# Remodelling a three-sided grip on a tail assembly chaperone

Target, a tail assembly chaperone from unclassified Comamonas: MAIKLGNRPETFAQRTVTFPMPDGTTGKIKYKGVYRTRTDFGEMLDQMNADKEDGPAVDEKTRWEQLFSQGSESNGRFLVAAIKTWDAEIELDVESLTQFSDELPGGAAALLEDYRQICLNGRLGN

Starting binder, a 66-residue minibinder: SREEAARIIMRLIQELYGDDAEQAATFSFPILEQLRRILRVEPIAGESSADLVRALQRAYRRRYEQ

Structure prediction before any mutation:
């Protein structure tokens, strides 16, 4: 097989993640991530950080509920940027993926880590 | 300030998860990446999110614990 440069598909190949569900069963999601080179992924992270003037908006008065809400929204925004298509019956928008991240943090983490590994380290295996 | 926010978040992560980096990594990857920049933690090849948490915990302890 000849190795070529300059091919920029719309998505990475389909991948599958699994994660524990609250009822003890295993959740499974198939997705295609938006194709990003390492540099593209860096730009994605820079853009997300540029929308925060001084980093995370927390102080000694921040309540636990607010902290976890911010984390869920951050994960949701990341997933909206990362996922092109998936087989979950959930809309790919910030509100829906914030709710997904809040209700199924294991699923959000699995997707985030999988996409991160692909972009940064080329881990496209099973 | 961003440094104060990082200190608070790392303290809360320690209170919630202790040394369980695998669980702590489920908190929020984008926030953990922000902490990496604030605490100046270099990425490494093959780094998992749990590896990042461990590196952040080491940086936090070095900076804020006696």
């Amino acid at each position: 097989m000849a190795i070529k440069l300059g091919n920029r598909p719309e998505t990475f190949a389909q991948r599958t993640v699994t994660f524990p569900m609250p009822d003890g069963t295993t959740g499974k999601i198939k997705y295609k991530g938006v194709y990003r080179t390492r540099t593209d992924f860096g730009e994605m992270l820079d853009q997300m950080n540029a929308d925060k003037e001084d980093g995370p908006a927390v102080d000694e008065k921040t309540r636990w509920e607010q902290l976890f809400s911010q984390g869920s929204e951050s994960n949701g925004r990341f997933l909206v940027a990362a996922i092109k298509t998936w087989d979950a019956e959930i809309e790919l928008d910030v509100e829906s993926l914030t709710q997904f991240s809040d209700e199924l943090p294991g699923g959000a983490a699995a997707l985030l880590e999988d996409y991160r590994q692909i972009c940064l380290n080329g881990r496209l295996g099973n | 300030s961003r440094e104060e926010a990082a200190r608070i978040i790392m303290r809360l992560i320690q209170e919630l998860y202790g040394d369980d980096a695998e669980q702590a990594a489920t908190f929020s990857f984008p926030i953990l990446e922000q902490l990496r920049r604030i605490l100046r933690v270099e990425p490494i090849a093959g780094e998992s999110s749990a590896d990042l948490v461990r590196a952040l915990q080491r940086a936090y302890r070095r900076r804020y614990e006696q």

Chaperones of this family assist in building phage tails. The binder's first helix lay along a target loop rich in acidic residues (Asp54, Asp59, Glu60) and continued onto the target's Trp64 and Leu67. Its second and third helices, with the turn between them, covered a greasy patch around the target's Phe68, Phe78 and Leu112, edged by polar Ser74 and Asn75. Further along, the binder's Glu33 and Glu47 faced the target's Arg116, and its Ser49 hydrogen-bonded to Glu113.

Both the structures and the verdicts on binding were computed from predicted models; nothing here was measured. Each design was compared with the template, the best version so far, which at first was the starting binder.

## The Phe78 patch and the acidic loop

The first design carried P30Q. Pro30, at the start of the binder's third helix, packed against the target's Met48, Ser74, Asn75 and Phe78. Predicted binding strength for the P30Q variant was lower than for the template, which stayed unchanged. The model did not place Gln30 with confidence. A likely reason is polarity: glutamine puts an amide where proline offered a compact nonpolar surface to Phe78.

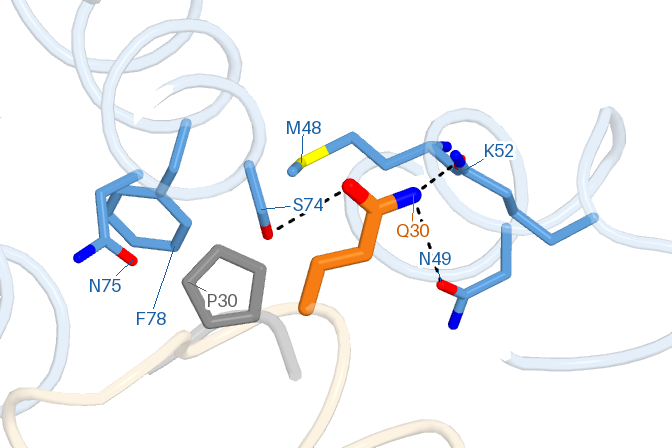
Close-up of P30Q, with the old side chain in gray, the new one in orange and the target's Met48, Asn49, Lys52, Ser74, Asn75 and Phe78 in blue. In every panel, a dashed line is a polar contact in that particular model; the description keeps to bonds found in a majority of the models.

The next design combined R2Q and A5Y on the binder's first helix. Arg2 rested on the target's Asp54, and Ala5 on its Pro56. With both edits made, binding to the target would probably be compromised, according to the prediction, so the template was kept. Neither new side chain had a confident position. Gln2 gives up a positive charge beside an aspartate, and Tyr5 is far bulkier than alanine; either could be the cause.

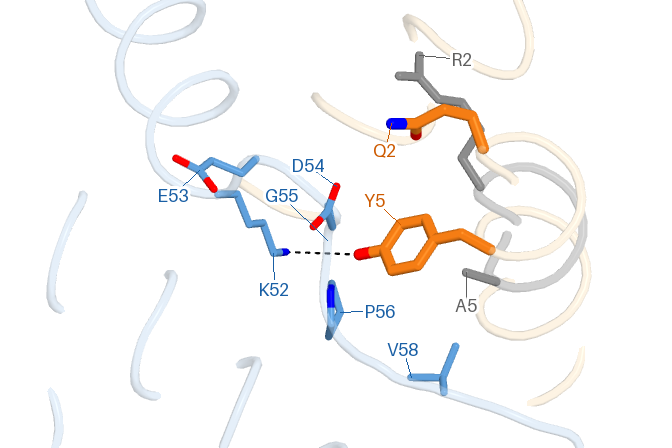
Close-up of A5Y and R2Q near the target's Lys52, Glu53, Asp54, Gly55, Pro56 and Val58.

I8S and S28H came together. The binder's Ile8 covered the target's Val58, Asp59 and Glu60, while Ser28, in the turn before the third helix, sat on Gly71 and hydrogen-bonded to Asn75. The double variant was predicted to lose affinity for the target, and the template stood. Both new residues were poorly defined in the model. Ser8 is smaller and more polar than isoleucine, and His28 is larger than serine, but the pair cannot be separated.

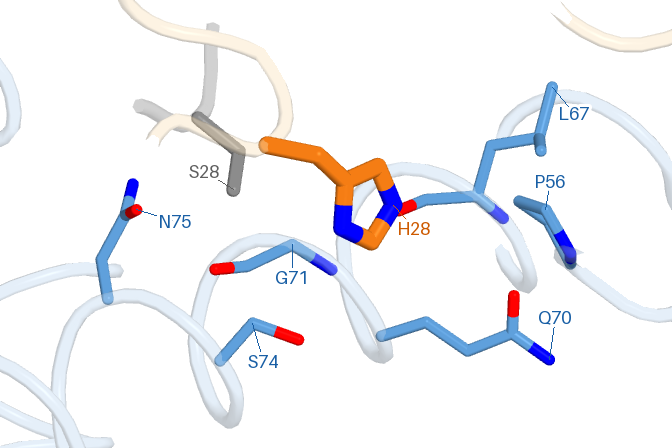
Close-up of S28H with the target's Pro56, Leu67, Gln70, Gly71, Ser74 and Asn75.

## The Trp64 shelf and the Arg116 edge

L12R changed a residue in the middle of the binder's first helix, where Leu12 lay against the target's Trp64 and Leu67. Predicted binding strength for the L12R variant was higher than for the template, and the edit was carried forward. Arg12 kept both contacts and added a side-chain hydrogen bond to the backbone of the target's Thr62. That extra polar contact probably helped, even though Ala5 lost its touch on Pro56 and Gly46 its backbone hydrogen bond to Asn121.

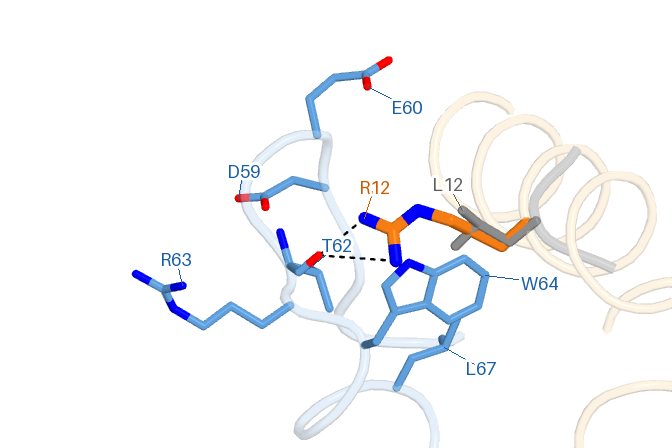
Close-up of L12R beside the target's Asp59, Glu60, Thr62, Arg63, Trp64 and Leu67.

F29M and S48T were tried next. The binder's Phe29 packed on the target's Phe41, Phe78 and Arg116 and made a backbone hydrogen bond to Asn75; Ser48 only skirted Glu113, Arg116 and Gln117. With these edits, binding would probably be improved, the prediction said, and both joined the template. Met29 kept Phe78 and Arg116 but lost Phe41 and the backbone hydrogen bond, while Thr48 sat much as serine had. Elsewhere, Ala5 regained Pro56, Pro30 reached Leu112, and Glu33 formed a salt bridge with Arg116. These shifts may have outweighed the losses, but the contacts do not show which edit mattered.

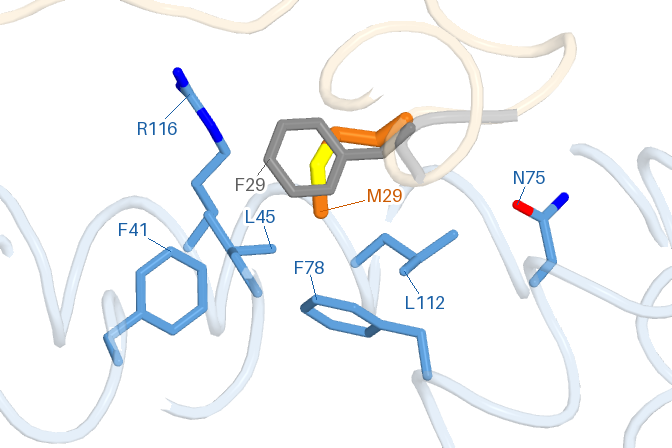
Close-up of F29M with the target's Phe41, Leu45, Asn75, Phe78, Leu112 and Arg116.

R12N returned to the new arginine, which was bonded to the target's Thr62 backbone and packed on Trp64 and Leu67. The variant was predicted to lose affinity, and Arg12 stayed. Asn12 still touched Trp64 and Leu67, but its hydrogen bond to Thr62 was gone. Asparagine is shorter and uncharged, which probably explains the missing bond and perhaps the drop.

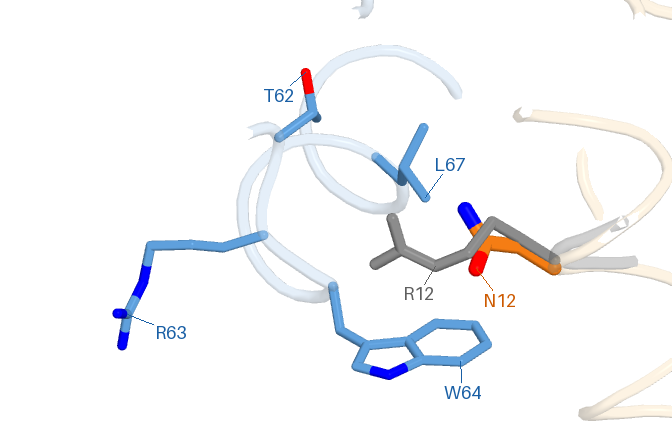
Close-up of R12N with the target's Thr62, Arg63, Trp64 and Leu67.

P30L tested a different replacement for the binder's Pro30, which by now packed on the target's Met48, Ser74, Phe78 and Leu112. Predicted binding strength was far lower than for the template, which was retained. Leu30 kept all but the Leu112 contact. Further off, Ile8 lost Val58, Ser28 lost its hydrogen bond to Asn75 and Ile31 lost Ser74, though Met29 gained a backbone hydrogen bond to Asn75. Since leucine is nonpolar too, greasiness alone seems not to be enough here; its larger side chain may disturb the neighbourhood.

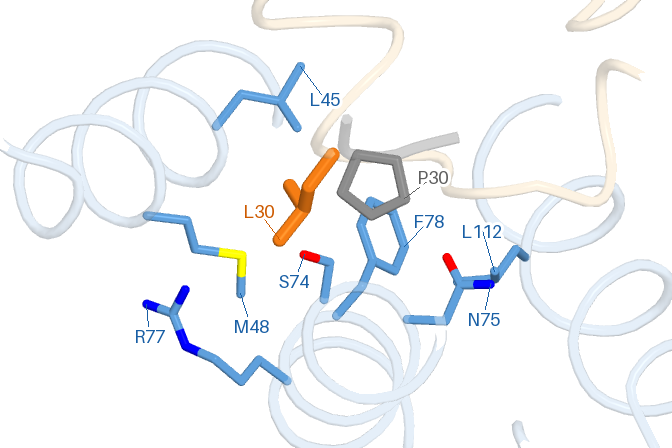
Close-up of P30L with the target's Leu45, Met48, Ser74, Asn75, Arg77, Phe78 and Leu112.

R12Y was paired with S28A. In the template, the binder's Arg12 held the target's Thr62 backbone, Trp64 and Leu67, and Ser28 sat on Gly71 and hydrogen-bonded to Asn75. If both edits were made, binding would probably be badly compromised, by this prediction, so neither was kept. The model settled on no clear placement for Tyr12 or Ala28. Alanine has no hydroxyl with which to replace serine's hydrogen bond, and tyrosine lacks arginine's charge; their shares in the loss remain unknown.

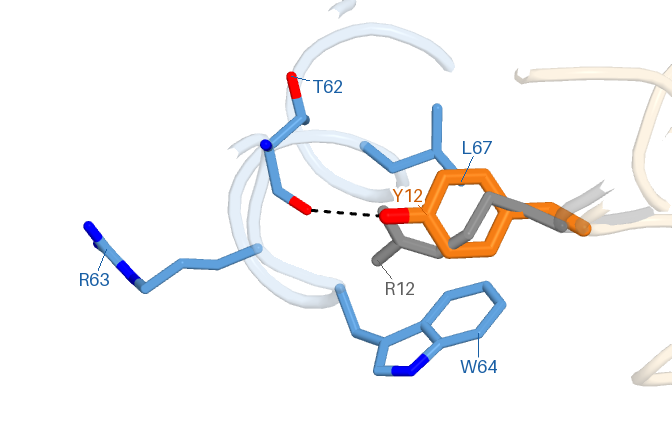
Close-up of R12Y with the target's Thr62, Arg63, Trp64 and Leu67.

## From Pro56 to the Pro105 helix

A5I enlarged the small residue that lay on the target's Pro56. The A5I variant was predicted to lose affinity for the target, and Ala5 remained. Ile5 touched Val58 instead of Pro56, while the binder's Ile31 picked up Pro56 and its Gln34 formed a hydrogen bond to Asn49. The contact tally does not account for the result; the added bulk may simply fit poorly.

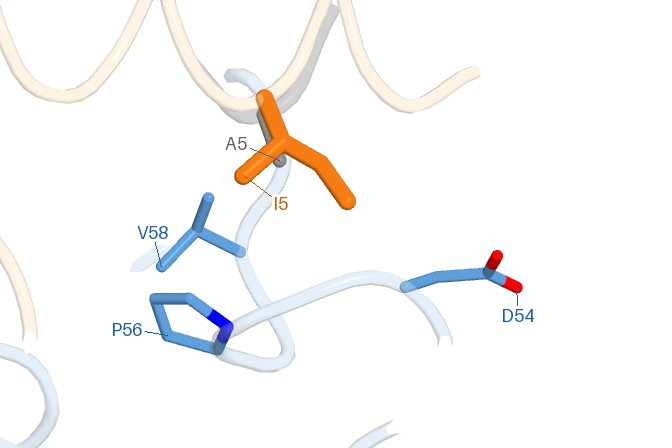
Close-up of A5I with the target's Asp54, Pro56 and Val58.

R12H and Q34K were combined. The binder's Arg12 had its usual contacts with the target's Thr62 backbone, Trp64 and Leu67; Gln34, on the third helix, packed on Asn49. Predicted binding strength was lower than for the template, and both edits were dropped. His12 kept Trp64 and Leu67 but lost the hydrogen bond to Thr62. Lys34 held Asn49 and added Pro56, while Ala5 lost Pro56 and Pro30 lost Met48 and Leu112. The missing Thr62 bond may have contributed, but the lysine cannot be cleared.

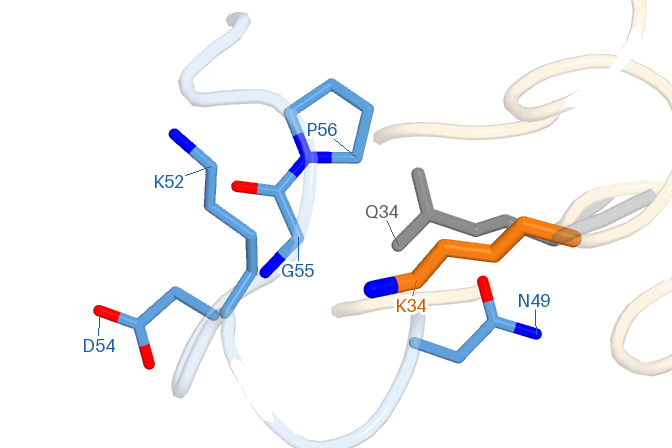
Close-up of Q34K with the target's Asn49, Lys52, Asp54, Gly55 and Pro56.

R7L and T26V touched opposite ends of the interface. The binder's Arg7 formed a salt bridge with the target's Glu60, and Thr26, on the second helix, packed on Ala109. With these edits, binding would probably be nearly untouched, the prediction said, and the template was left as it was. Leu7 had no lasting contact with the target, whereas Val26 kept Ala109 and added Pro105. A lost charge pair may have been offset by the greasier valine, though the two effects were not separated.

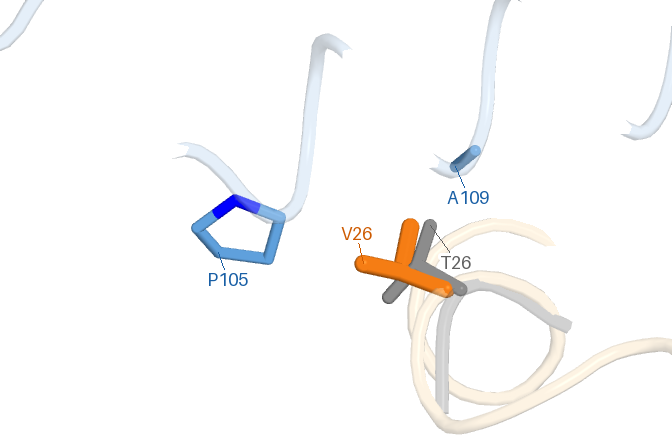
Close-up of T26V with the target's Pro105 and Ala109.

L16A trimmed a first-helix residue that packed on the target's Trp64 and Phe68. The L16A variant was predicted to gain affinity for the target, and Ala16 entered the template. It still touched Trp64, now joined there by the binder's Glu15, but no longer reached Phe68. Ser28 gained a hydrogen bond to Ser74, while Ala5 lost Pro56 and Pro30 lost Met48 and Leu112. A smaller side chain may relieve crowding beside Trp64, but the contacts alone do not explain the gain.

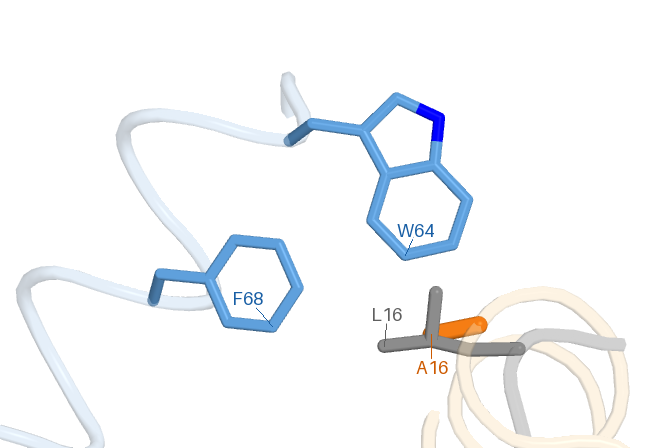
Close-up of L16A with the target's Trp64 and Phe68.

## The Gln70 side and the Arg116 contacts

I9Y was paired with E47R. The binder's Ile9 packed on the target's Pro56 and Val58; Glu47, in the loop before the last helix, made a salt bridge with Arg116 and backbone hydrogen bonds to Arg116 and Gln117. Predicted binding strength was lower than for the template, which was kept. Tyr9 held its old contacts and added Leu67 and a hydrogen bond to Gln70. Arg47 kept the backbone bonds but lost the salt bridge, and Glu33 lost its own with Arg116. Placing a positive charge near Arg116 is a plausible cause, though Tyr9 may share it.

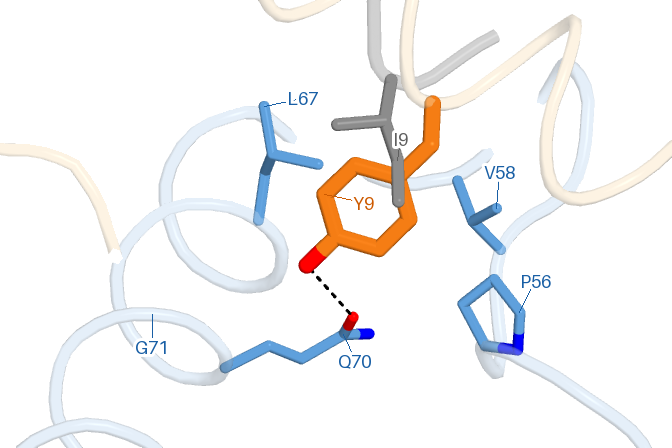
Close-up of I9Y with the target's Pro56, Val58, Leu67, Gln70 and Gly71.

R36H came with E47Q. The binder's Arg36 sat near the target's Arg116, like charge beside like, while Glu47 held the same salt bridge and backbone bonds as before. With both edits made, binding would probably be compromised, so the prediction ran, and the template stayed. His36 found no stable partner. Gln47 kept the backbone bonds without the salt bridge, and Met29 lost Phe78, Leu112 and Arg116. The loss of Glu47's negative charge may have hurt, but R36H was changed alongside it.

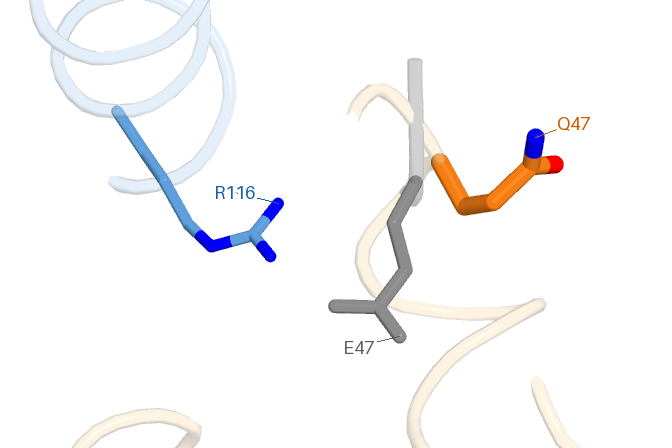
Close-up of E47Q with the target's Arg116.

A5W and G46Y put large aromatics at two lightly used positions. The binder's Ala5 grazed the target's Pro56 and Val58, and Gly46 lay near Gln117, Asn121 and Arg123. The double variant was predicted to lose a great deal of affinity, so the template was unchanged. Trp5 packed on Val58, and Tyr46 made only marginal contact with Arg116. New salt bridges formed from Arg37 to Asp46 and from Glu47 to Arg123, but Ile9 lost Pro56 and Glu33 lost Arg116. Excess bulk is a reasonable suspicion at either site.

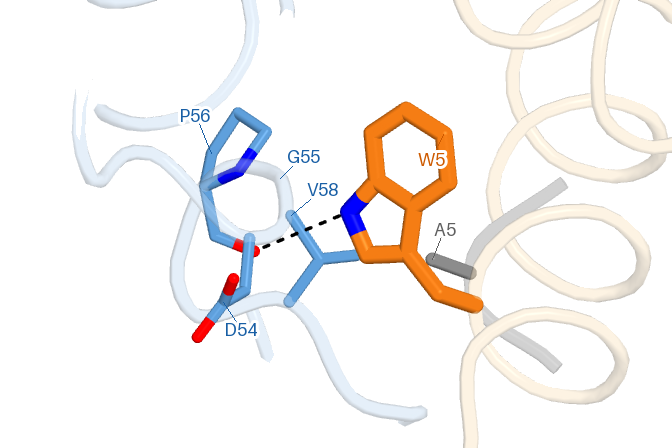
Close-up of A5W with the target's Asp54, Gly55, Pro56 and Val58.

## The Glu113 cap and the Phe68 pocket

T48S restored the original serine and came with S49T. The binder's Thr48 only brushed the target's Glu113, Arg116 and Gln117, whereas Ser49 hydrogen-bonded to Glu113, partly through its backbone. Predicted binding strength was higher than for the template, and both edits were carried forward. Thr49 kept the Glu113 bonds, and Ser48 remained peripheral. Arg37 gained a salt bridge with Asp46, while Met29 lost Arg116. The new salt bridge may have helped, but credit cannot be split between the edits.

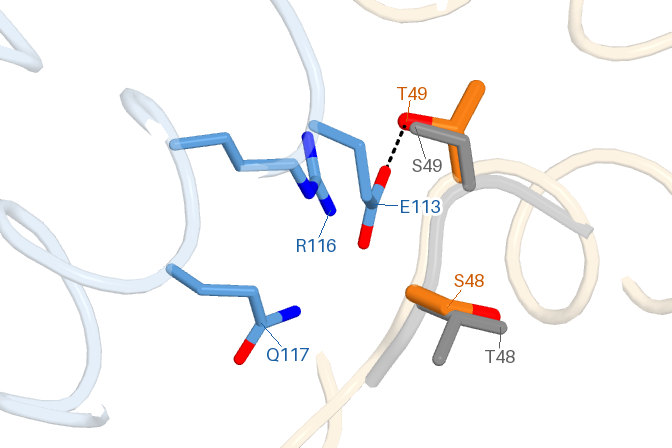
Close-up of S49T and T48S with the target's Glu113, Arg116 and Gln117.

R12K was combined with F27L. The binder's Arg12 still held the target's Thr62 backbone, Trp64 and Leu67; Phe27, on the second helix, packed on Leu67, Phe68 and Gly71 and made a backbone hydrogen bond to Asn75. With both edits made, binding would probably be compromised, according to the prediction, and neither was adopted. Lys12 reproduced all of arginine's contacts. Leu27 kept Phe68 and the backbone bond but lost Leu67 and Gly71, so the smaller, non-aromatic side chain is the likelier culprit.

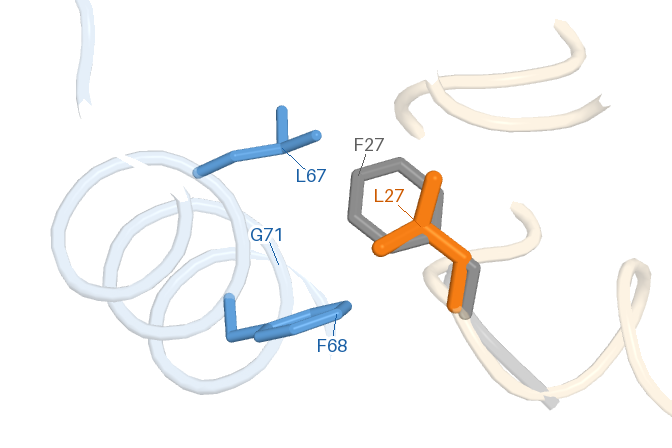
Close-up of F27L with the target's Leu67, Phe68 and Gly71.

## The finished interface

The best design overall was therefore the template holding L12R, F29M, L16A and S49T, with Ser48 back as it began. Its binding was predicted to be far stronger than the starting binder's, and its modelled interface was confident.

Final binder: SREEAARIIMRRIQEAYGDDAEQAATFSMPILEQLRRILRVEPIAGESTADLVRALQRAYRRRYEQ

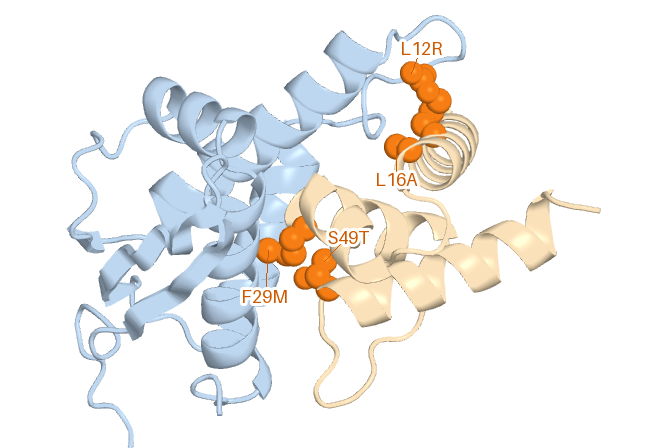
The whole final complex, with the target in pale blue, the binder in pale orange and the side chains that differ from the start as orange spheres.

## What this target wants from a binder

Along the target's Thr62–Leu67 stretch, the predictions favor a long, positively charged side chain at binder position 12, able to bond to the Thr62 backbone while lying on Trp64. Arginine beat leucine and asparagine in single edits; histidine and tyrosine also fared poorly, but in company, and lysine remains unresolved. At position 16, small alanine was favored over leucine.

Near Pro56, position 5 should stay small: isoleucine lost on its own, and tyrosine and tryptophan lost alongside other edits. Around Phe78, proline is the safest choice at position 30, since both a polar and a greasy replacement failed alone. Methionine at 29 is acceptable, though it arrived with another edit. Phe27 probably deserves to remain a large aromatic over Phe68, and Ser28 a small hydrogen-bonding residue, though neither was tested alone.

Facing Arg116, a negative charge at position 47 looks worth keeping, as both replacements did worse in paired edits. Serine or threonine at 49 can hold Glu113. The Arg7–Glu60 salt bridge may be less essential than it appears, since losing it alongside T26V changed little.

The things to avoid, on these predictions, are bulk against Pro56, any substitute for Pro30, and the loss of Arg12's bond to Thr62. Counting contacts is not enough: several variants gained new ones and were still predicted to bind less well.